Student: How does a nanobody grip a stretch of β-strands covered in charged groups and hydroxyls, all of which water already satisfies? That is the problem on this Flavobacterium choice-of-anchor D domain-containing protein.

Target: MVQSGFVSLPFTEDDSTTIEDVTSLTISNYGTTALTVSVNGVPRTVPAFNADIGVPFGSFNIPGDGTATAKLEIKFAFVGGTGNAILDYRKLIHPLNC

Starting nanobody: EVQLVESGGGLVKPGGSLRLSCAASGFTISGYYLAWFRQAPGKEREFVSAIDGLGDTFYADSVKGRFTISRDNAKNSLYLQMNSLRAEDTAVYYCAAAESIYGSLRRQEYYDYWGQGTLVTVSS

Predicted starting complex, target first:
């Protein structure tokens, strides 16, 4: 049986982090500025929320498969240097290294 | 033994420039998170600039456009070029390093290795 932890990290400025034992993640852009998220150096855009034209907040998701884990270097780059994003991820609580 | 040693601090007039150096020994800086923090008298230590594990650079808003962080892997050294210096830049500047950052690289608690600091005074 695999036990899962949950971590939530807020980001409001351009930043970088390393996360380990990741089984799944979601990065949500709740700000009004566009966000580029790079995962292990590969960028993609997470669009901004815009209620005036009906654009919901953007998100980037890596769904879990129940068993696989990853080590990820994640860079946040906001247009204008600031924003409002949340990184939510699941991780393995009991790693198998002894 | 891991060591970080800062140098290059001194007295400079407003509008002037200084270049800080941080020599690392006991580890290879390639792939590390490397940062400069500073602490003015009576204030908390604050983030200045960082290079992440992939080599991308980050700056506090107060120094953007004036300060440039860089590294030289061949010399195992980190640098901070400080231009257009202001009185509010007066502080002890610290070099910091970590192999991995499990949170914001702007937060000092995630850095494992620290230098002793070098004083920068910006005064008329």
């Amino acid at each position: 049986m695999v036990q899962s932890g949950f971590v939530s990290l807020p980001f409001t400025e351009d930043d970088s982090t390393t996360i380990e034992d990741v089984t799944s993640l979601t990065i949500s852009n709740y700000g009004t500025t566009a966000l580029t998220v790079s995962v292990n150096g590969v960028p993609r855009t997470v669009p901004a929320f815009n209620a005036d034209i009906g654009v919901p907040f953007g998100s980037f998701n890596i769904p879990g498969d129940g068993t696989a884990t990853a080590k990820l270097e994640i860079k946040f780059a906001f247009v204008g240097g600031t924003g409002n994003a949340i990184l939510d991820y699941r991780k393995l609580i009991h790693p198998l290294n002894c | 033994e891991v060591q970080l040693v800062e140098s290059g601090g001194g007295l400079v007039k407003p509008g002037g420039s200084l270049r800080l150096s941080c020599a690392a020994s006991g580890f290879t800086i390639s792939g590390y998170y490397l940062a400069w923090f500073r602490q003015a008298p009576g204030k908390e230590r604050e983030f200045v600039s960082a290079i992440d594990g992939l080599g991308d650079t980050f700056y506090a808003d107060s120094v953007k456009g004036r300060f440039t962080i860089s590294r030289d892997n061949a010399k195992n050294s980190l640098y901070l070029q400080m231009n257009s210096l202001r009185a509010e830049d007066t502080a002890v500047y610290y070099c910091a390093a970590a192999e991995s950052i499990y949170g914001s690289l702007r937060r000092q608690e995630y850095y494992d290795y620290w230098g002793q600091g070098t004083l920068v005074t910006v005064s008329s």

Tutor: Every structure and outcome here comes from computational prediction, not measurement. Numbering runs sequentially along each chain, without an antibody scheme. Each variant is built on and compared with the current lead, initially the starting nanobody.

Student: In the binder's CDR3 loop, Arg106 forms a salt bridge with target Glu13 and hydrogen-bonds to Asp14's backbone. Does R106Y compromise binding?

Tutor: Yes, severely, with no reliable pose predicted. Tyrosine probably cannot replace the positive charge beside this acidic loop.

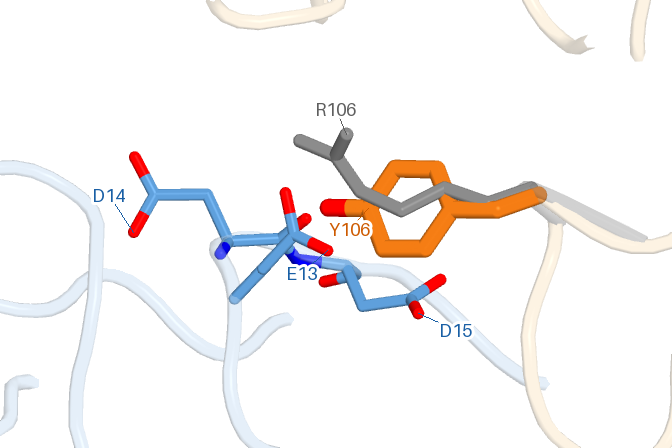
R106Y overlaid on the lead's pose, old side chain gray and new orange, with target Glu13, Asp14 and Asp15 blue. Throughout, dashed lines are the polar contacts of just the one model drawn; the text goes by what most predictions agree on, which may be fewer bonds.

Student: Binder Leu105 rests against target Ser16, its backbone bonding to Asp15. Does L105T retain, exceed or fall short of the lead's binding?

Tutor: It retains predicted binding. Threonine keeps both contacts and adds a hydrogen bond to Asp15, without evident benefit. Ties leave the lead unchanged.

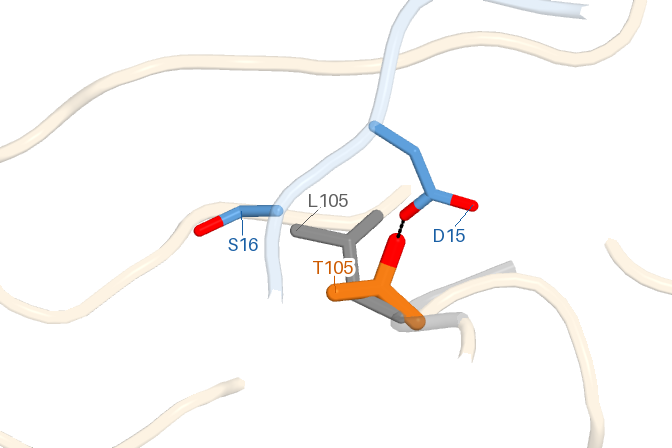
L105T with target Asp15 and Ser16.

Student: Asp56 in CDR2 pairs with target Lys75, while Ser104 in CDR3 hydrogen-bonds to target Asp15. Does D56N with S104T bring stronger binding?

Tutor: No, predicted binding weakens sharply, leaving no dependable pose. Losing the salt bridge may be responsible, but neither mutation is isolated.

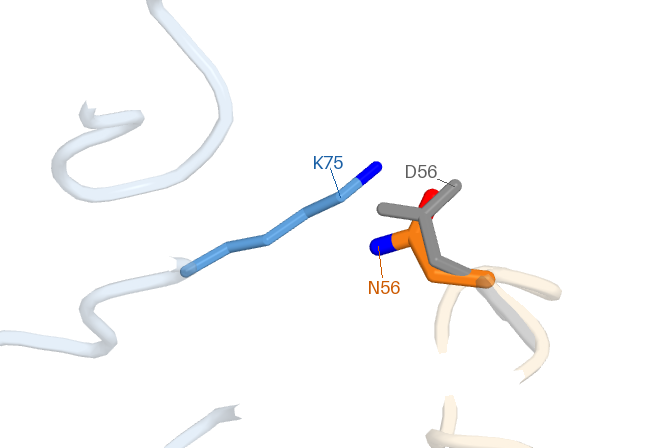
D56N overlaid on the lead's pose, with target Lys75.

Student: Suppose someone swaps in D56R and S100T, where CDR3's Ser100 touches target Thr18. An upgrade?

Tutor: No, a large predicted downgrade, with the pose uncertain. Arginine plausibly repels target Lys75, though S100T may contribute.

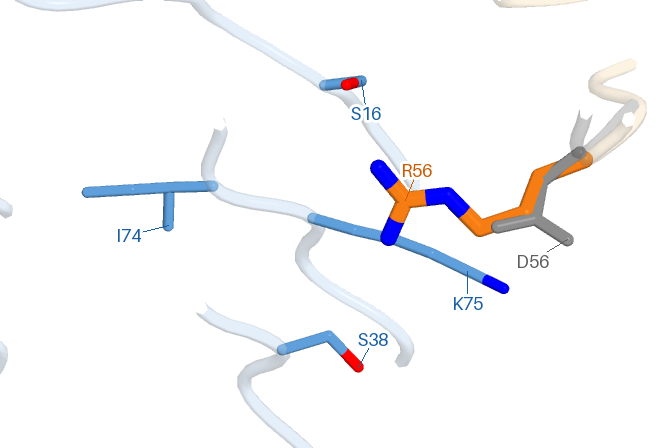
D56R overlaid on the lead's pose, with target Ile74 and Lys75.

Student: Is S104H, replacing the serine bonded to target Asp15, expected to enhance or reduce affinity?

Tutor: Neither is expected. Histidine still bonds to Asp15 and also reaches target Phe11 and Pro10's backbone. The contacts don't explain why nothing is gained.

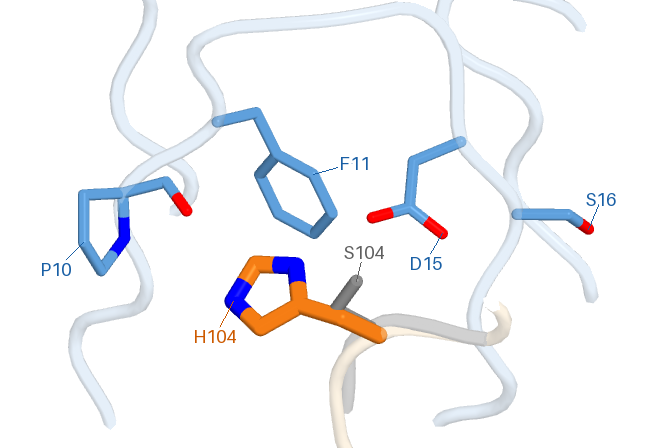
S104H with target Pro10, Phe11 and Asp15.

Student: CDR3's Ile101 hydrogen-bonds through its backbone to target Thr17 and Thr18. Does I101H compromise binding?

Tutor: Yes, the prediction is worse. Histidine only grazes those threonines, so isoleucine's branched side chain may help position the backbone.

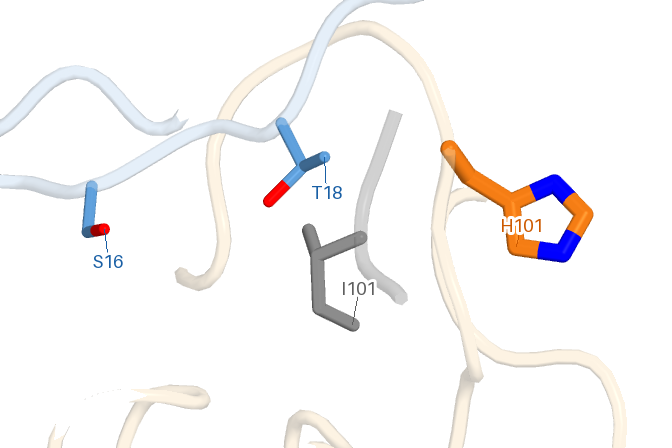
I101H with target Ser16 and Thr18.

Student: S104T with R106E changes the partners of target Asp15 and Glu13. Does this variant retain, exceed or fall short of the lead's binding?

Tutor: It is predicted to fall far short, without a credible pose. Glutamate facing Glu13 suggests repulsion, although S104T could share the blame.

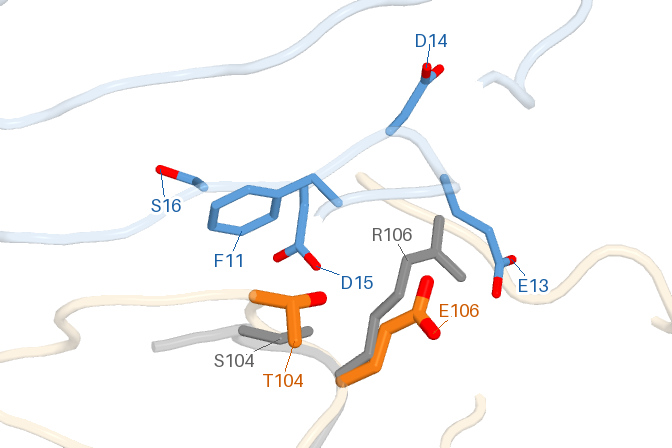
S104T and R106E overlaid on the lead's pose, with target Glu13, Asp14 and Asp15.

Student: CDR3's Gly103 makes a backbone hydrogen bond to target Thr17. Does G103L strengthen binding?

Tutor: No, modelled binding weakens greatly, and placement is unreliable. The loop may need glycine's small size or unusual backbone angles.

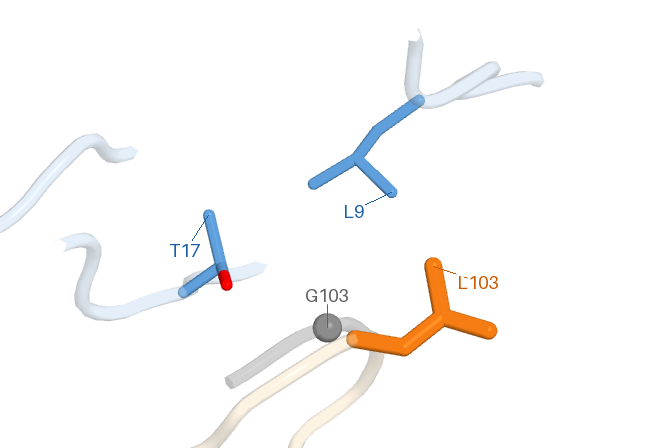
G103L with target Leu9 and Thr17.

Student: Would I101W, at the residue whose backbone holds target Thr17 and Thr18, be an upgrade?

Tutor: No, a steep predicted downgrade, with no trustworthy pose. Together with histidine, this suggests aromatic rings fit poorly here.

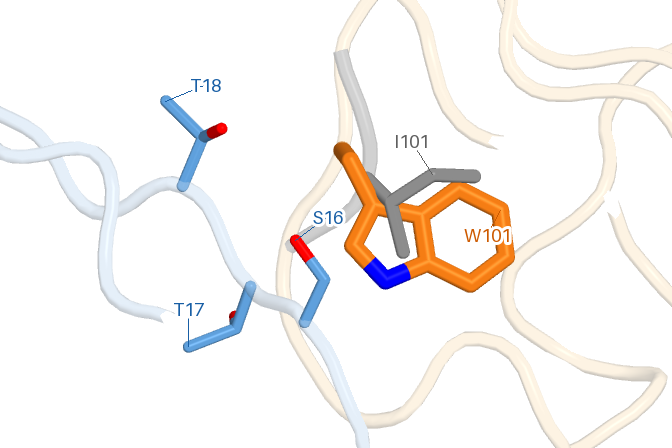
I101W with target Ser16, Thr17 and Thr18.

Student: Should S100N, replacing the serine against target Thr18, enhance or reduce affinity?

Tutor: It is expected to enhance it, and becomes the current lead. Asparagine keeps that contact and hydrogen-bonds to target Lys71, probably because its amide reaches farther than serine's hydroxyl.

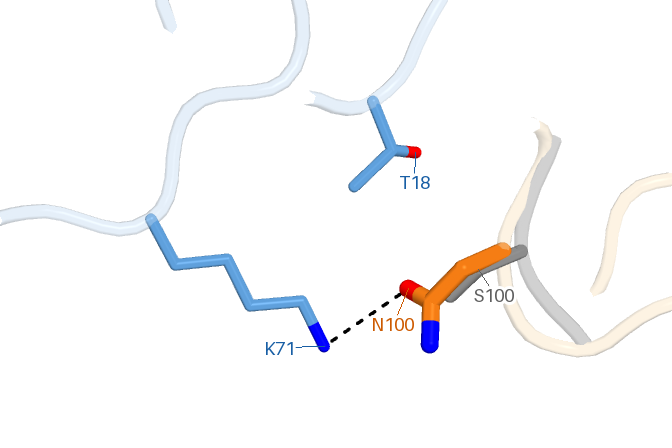
S100N with target Thr18 and Lys71.

Student: Does D56I, replacing the aspartate paired with target Lys75, compromise this lead's binding?

Tutor: Yes, heavily in the prediction, which offers no convincing pose. This single mutation shows Asp56 matters, probably because its carboxylate complements lysine's charge.

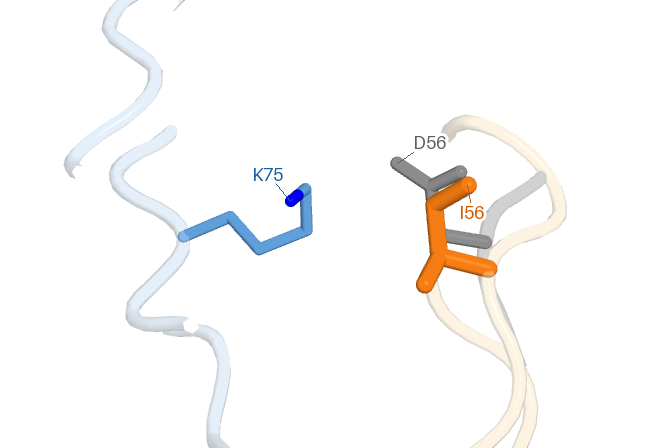
D56I with target Lys75.

Student: CDR3's Tyr102 lies against target Thr18 and Glu20, hydrogen-bonding to the latter. Does Y102S retain, exceed or fall short of the lead's binding?

Tutor: It exceeds it in the prediction and is carried forward with S100N. Serine bonds to Thr18's backbone, while the Glu20 contacts disappear and binder Leu54 leaves target Asn40. A smaller residue may settle more easily against the strand.

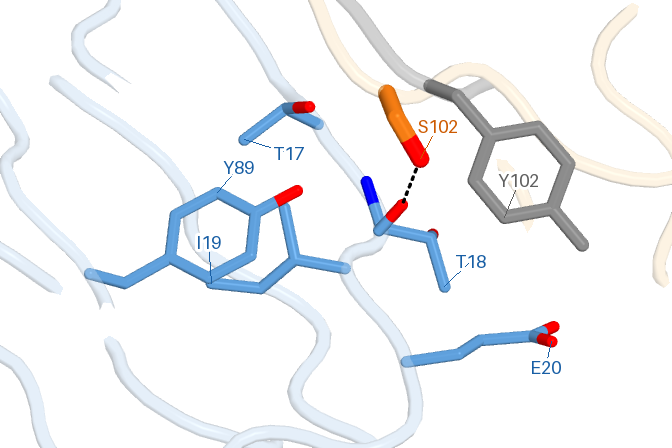
Y102S with target Thr18, Ile19 and Glu20.

Student: CDR2's Asp52 hydrogen-bonds to target Ser16, and binder Ser102 now holds target Thr18. Does D52S with S102P bring stronger binding?

Tutor: No, computed binding roughly matches the lead's. Ser52 and binder Leu54's backbone bond to target Glu73, but proline, lacking a hydrogen-bond donor, merely brushes the strand. Gains and losses may cancel.

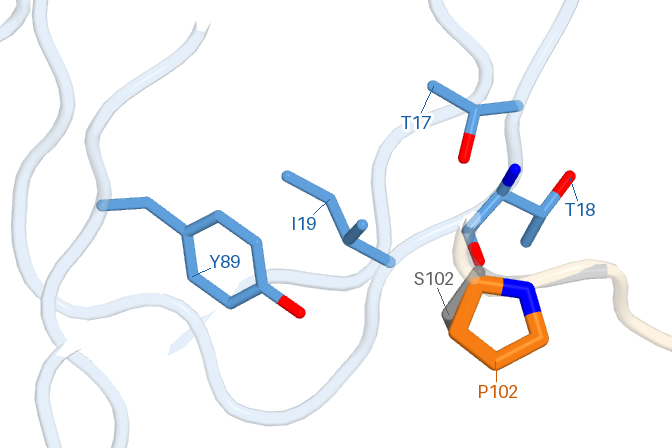
S102P with target Thr17, Thr18 and Ile19.

Student: CDR2's Leu54 touches target Glu73, and binder Leu105 meets target Asp15 and Ser16. Would swapping in L54E and L105I be an upgrade?

Tutor: No, more of a predicted wash. Isoleucine preserves Leu105's contacts. Glu54 forms a salt bridge with target Lys75, perhaps offset by repulsion from Glu73.

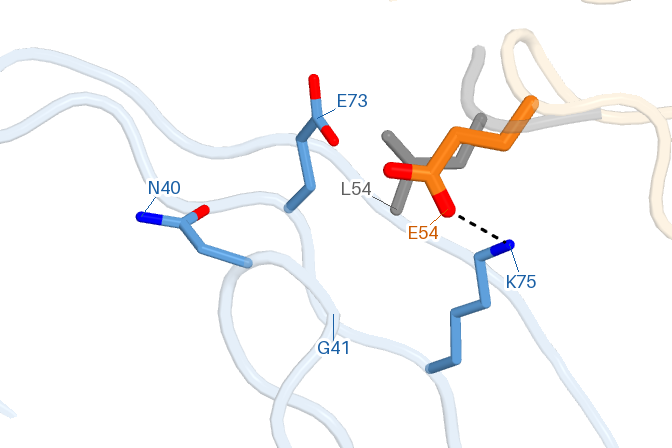
L54E with target Asn40, Glu73 and Lys75.

Student: Is S102G, replacing the serine bonded to target Thr18's backbone, likely to enhance or reduce affinity?

Tutor: It is expected to do neither. Glycine bonds to Thr18 through its own backbone, suggesting that holding the strand here needs no side chain.

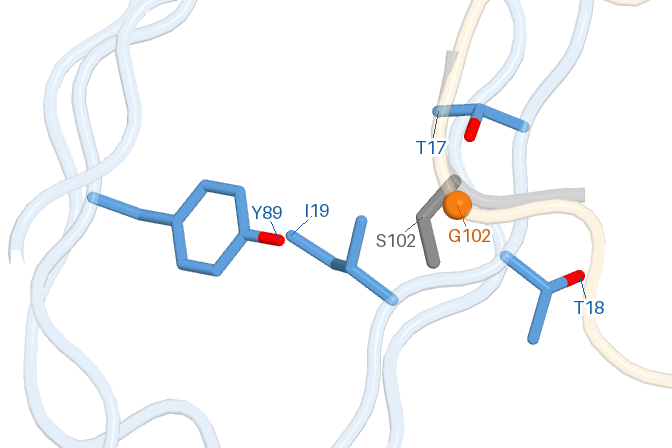
S102G with target Thr17, Thr18 and Ile19.

Student: D52S with S102T again changes the partners of target Ser16 and Thr18. Does it compromise binding?

Tutor: No, it's a predicted improvement and becomes the current lead. Thr102 keeps the bond to Thr18's backbone. Ser52 bonds to target Glu73, as do the backbones of binder Gly53 and Leu54. Removing a negative charge may let CDR2 approach Glu73, but neither mutation appears alone, and D52S with proline only ties.

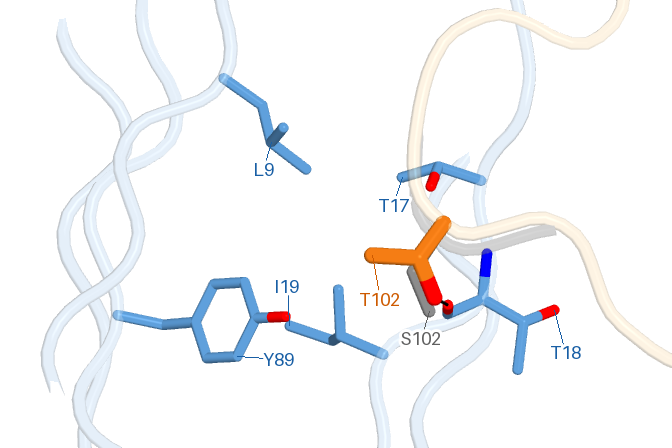
S102T with target Leu9, Thr17 and Thr18.

Student: Binder Arg106 still holds target Glu13 and Asp14. Does R106S retain, exceed or fall short of this lead's binding?

Tutor: Predicted binding falls far short. Serine scarcely reaches Glu13, presumably lacking both the length and the charge.

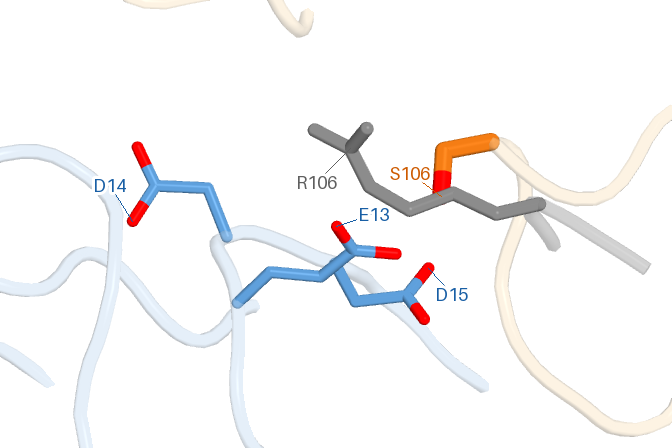
R106S with target Glu13, Asp14 and Asp15.

Student: Binder Asp56 pairs with target Lys75 near Glu73, and binder Asn100 now bonds to target Glu20 and Lys71 while touching Thr18. Does D56G with N100Y strengthen binding?

Tutor: No, computed binding weakens drastically, and the pose is unresolved. That fits a need for Asp56's salt bridge, although tyrosine may also hurt.

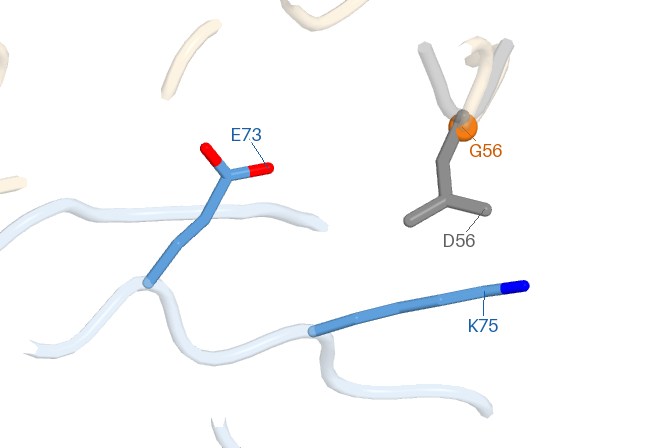
D56G overlaid on the lead's pose, with target Glu73 and Lys75.

Student: Suppose N100Y comes instead with L105A, shortening the leucine beside target Asp15 and Ser16. An upgrade?

Tutor: No, a predicted downgrade. Tyr100 leans on target Lys71 without asparagine's hydrogen bonds, and CDR1's Tyr33 loses its bonds to target Thr18. Alanine keeps leucine's contacts, making tyrosine the likelier, though unproven, cause.

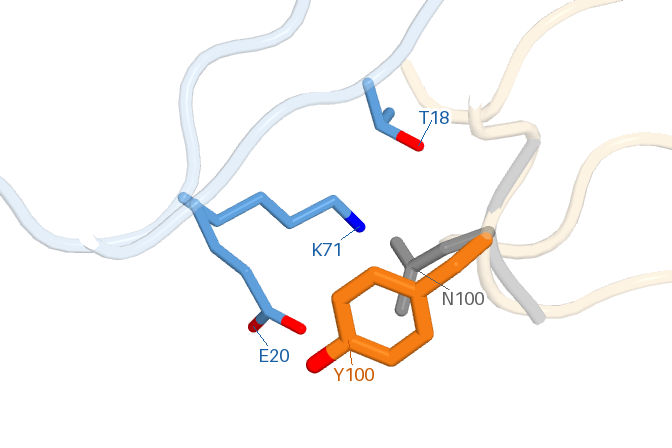
N100Y with target Thr18, Glu20 and Lys71.

Student: Which design comes out best overall?

Tutor: The one carrying D52S, S100N and Y102T, predicted to bind far better than the start: EVQLVESGGGLVKPGGSLRLSCAASGFTISGYYLAWFRQAPGKEREFVSAISGLGDTFYADSVKGRFTISRDNAKNSLYLQMNSLRAEDTAVYYCAAAENITGSLRRQEYYDYWGQGTLVTVSS

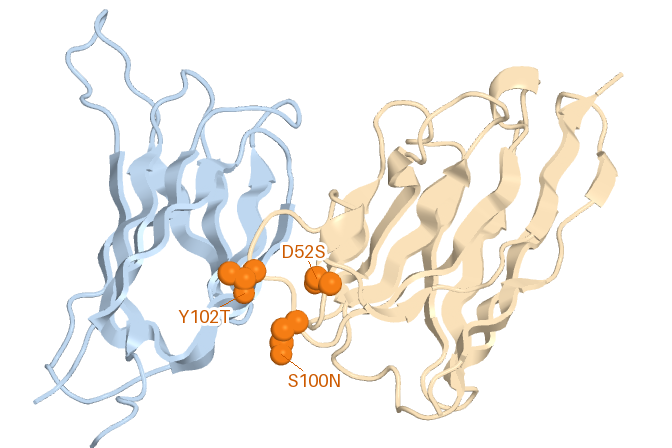
The final complex, target pale blue and binder pale orange, with side chains that differ from the start as orange spheres.

Student: So what does this target want from a binder?

Tutor: The predictions favor complementary charges: binder Arg106 against target Glu13, and binder Asp56 against target Lys75. Every variant replacing either fares far worse.

They also favor a CDR3 that hydrogen-bonds along the target strand from Asp15 to Thr18, largely through its backbone. Keep binder Ile101 and Gly103, with something small at 102, such as threonine or serine. Binder positions 104 and 105 tolerate some change.

Around that core, neutral polar side chains suit the target's mixed charges: binder Asn100 for Glu20 and Lys71, and probably binder Ser52 for Glu73. Binder Tyr33 and Phe58 also cover the strand, though neither is varied. Avoid aromatics at binder 101, bulk at 103 and probably tyrosine at 100, and don't assume that extra contacts mean stronger predicted binding.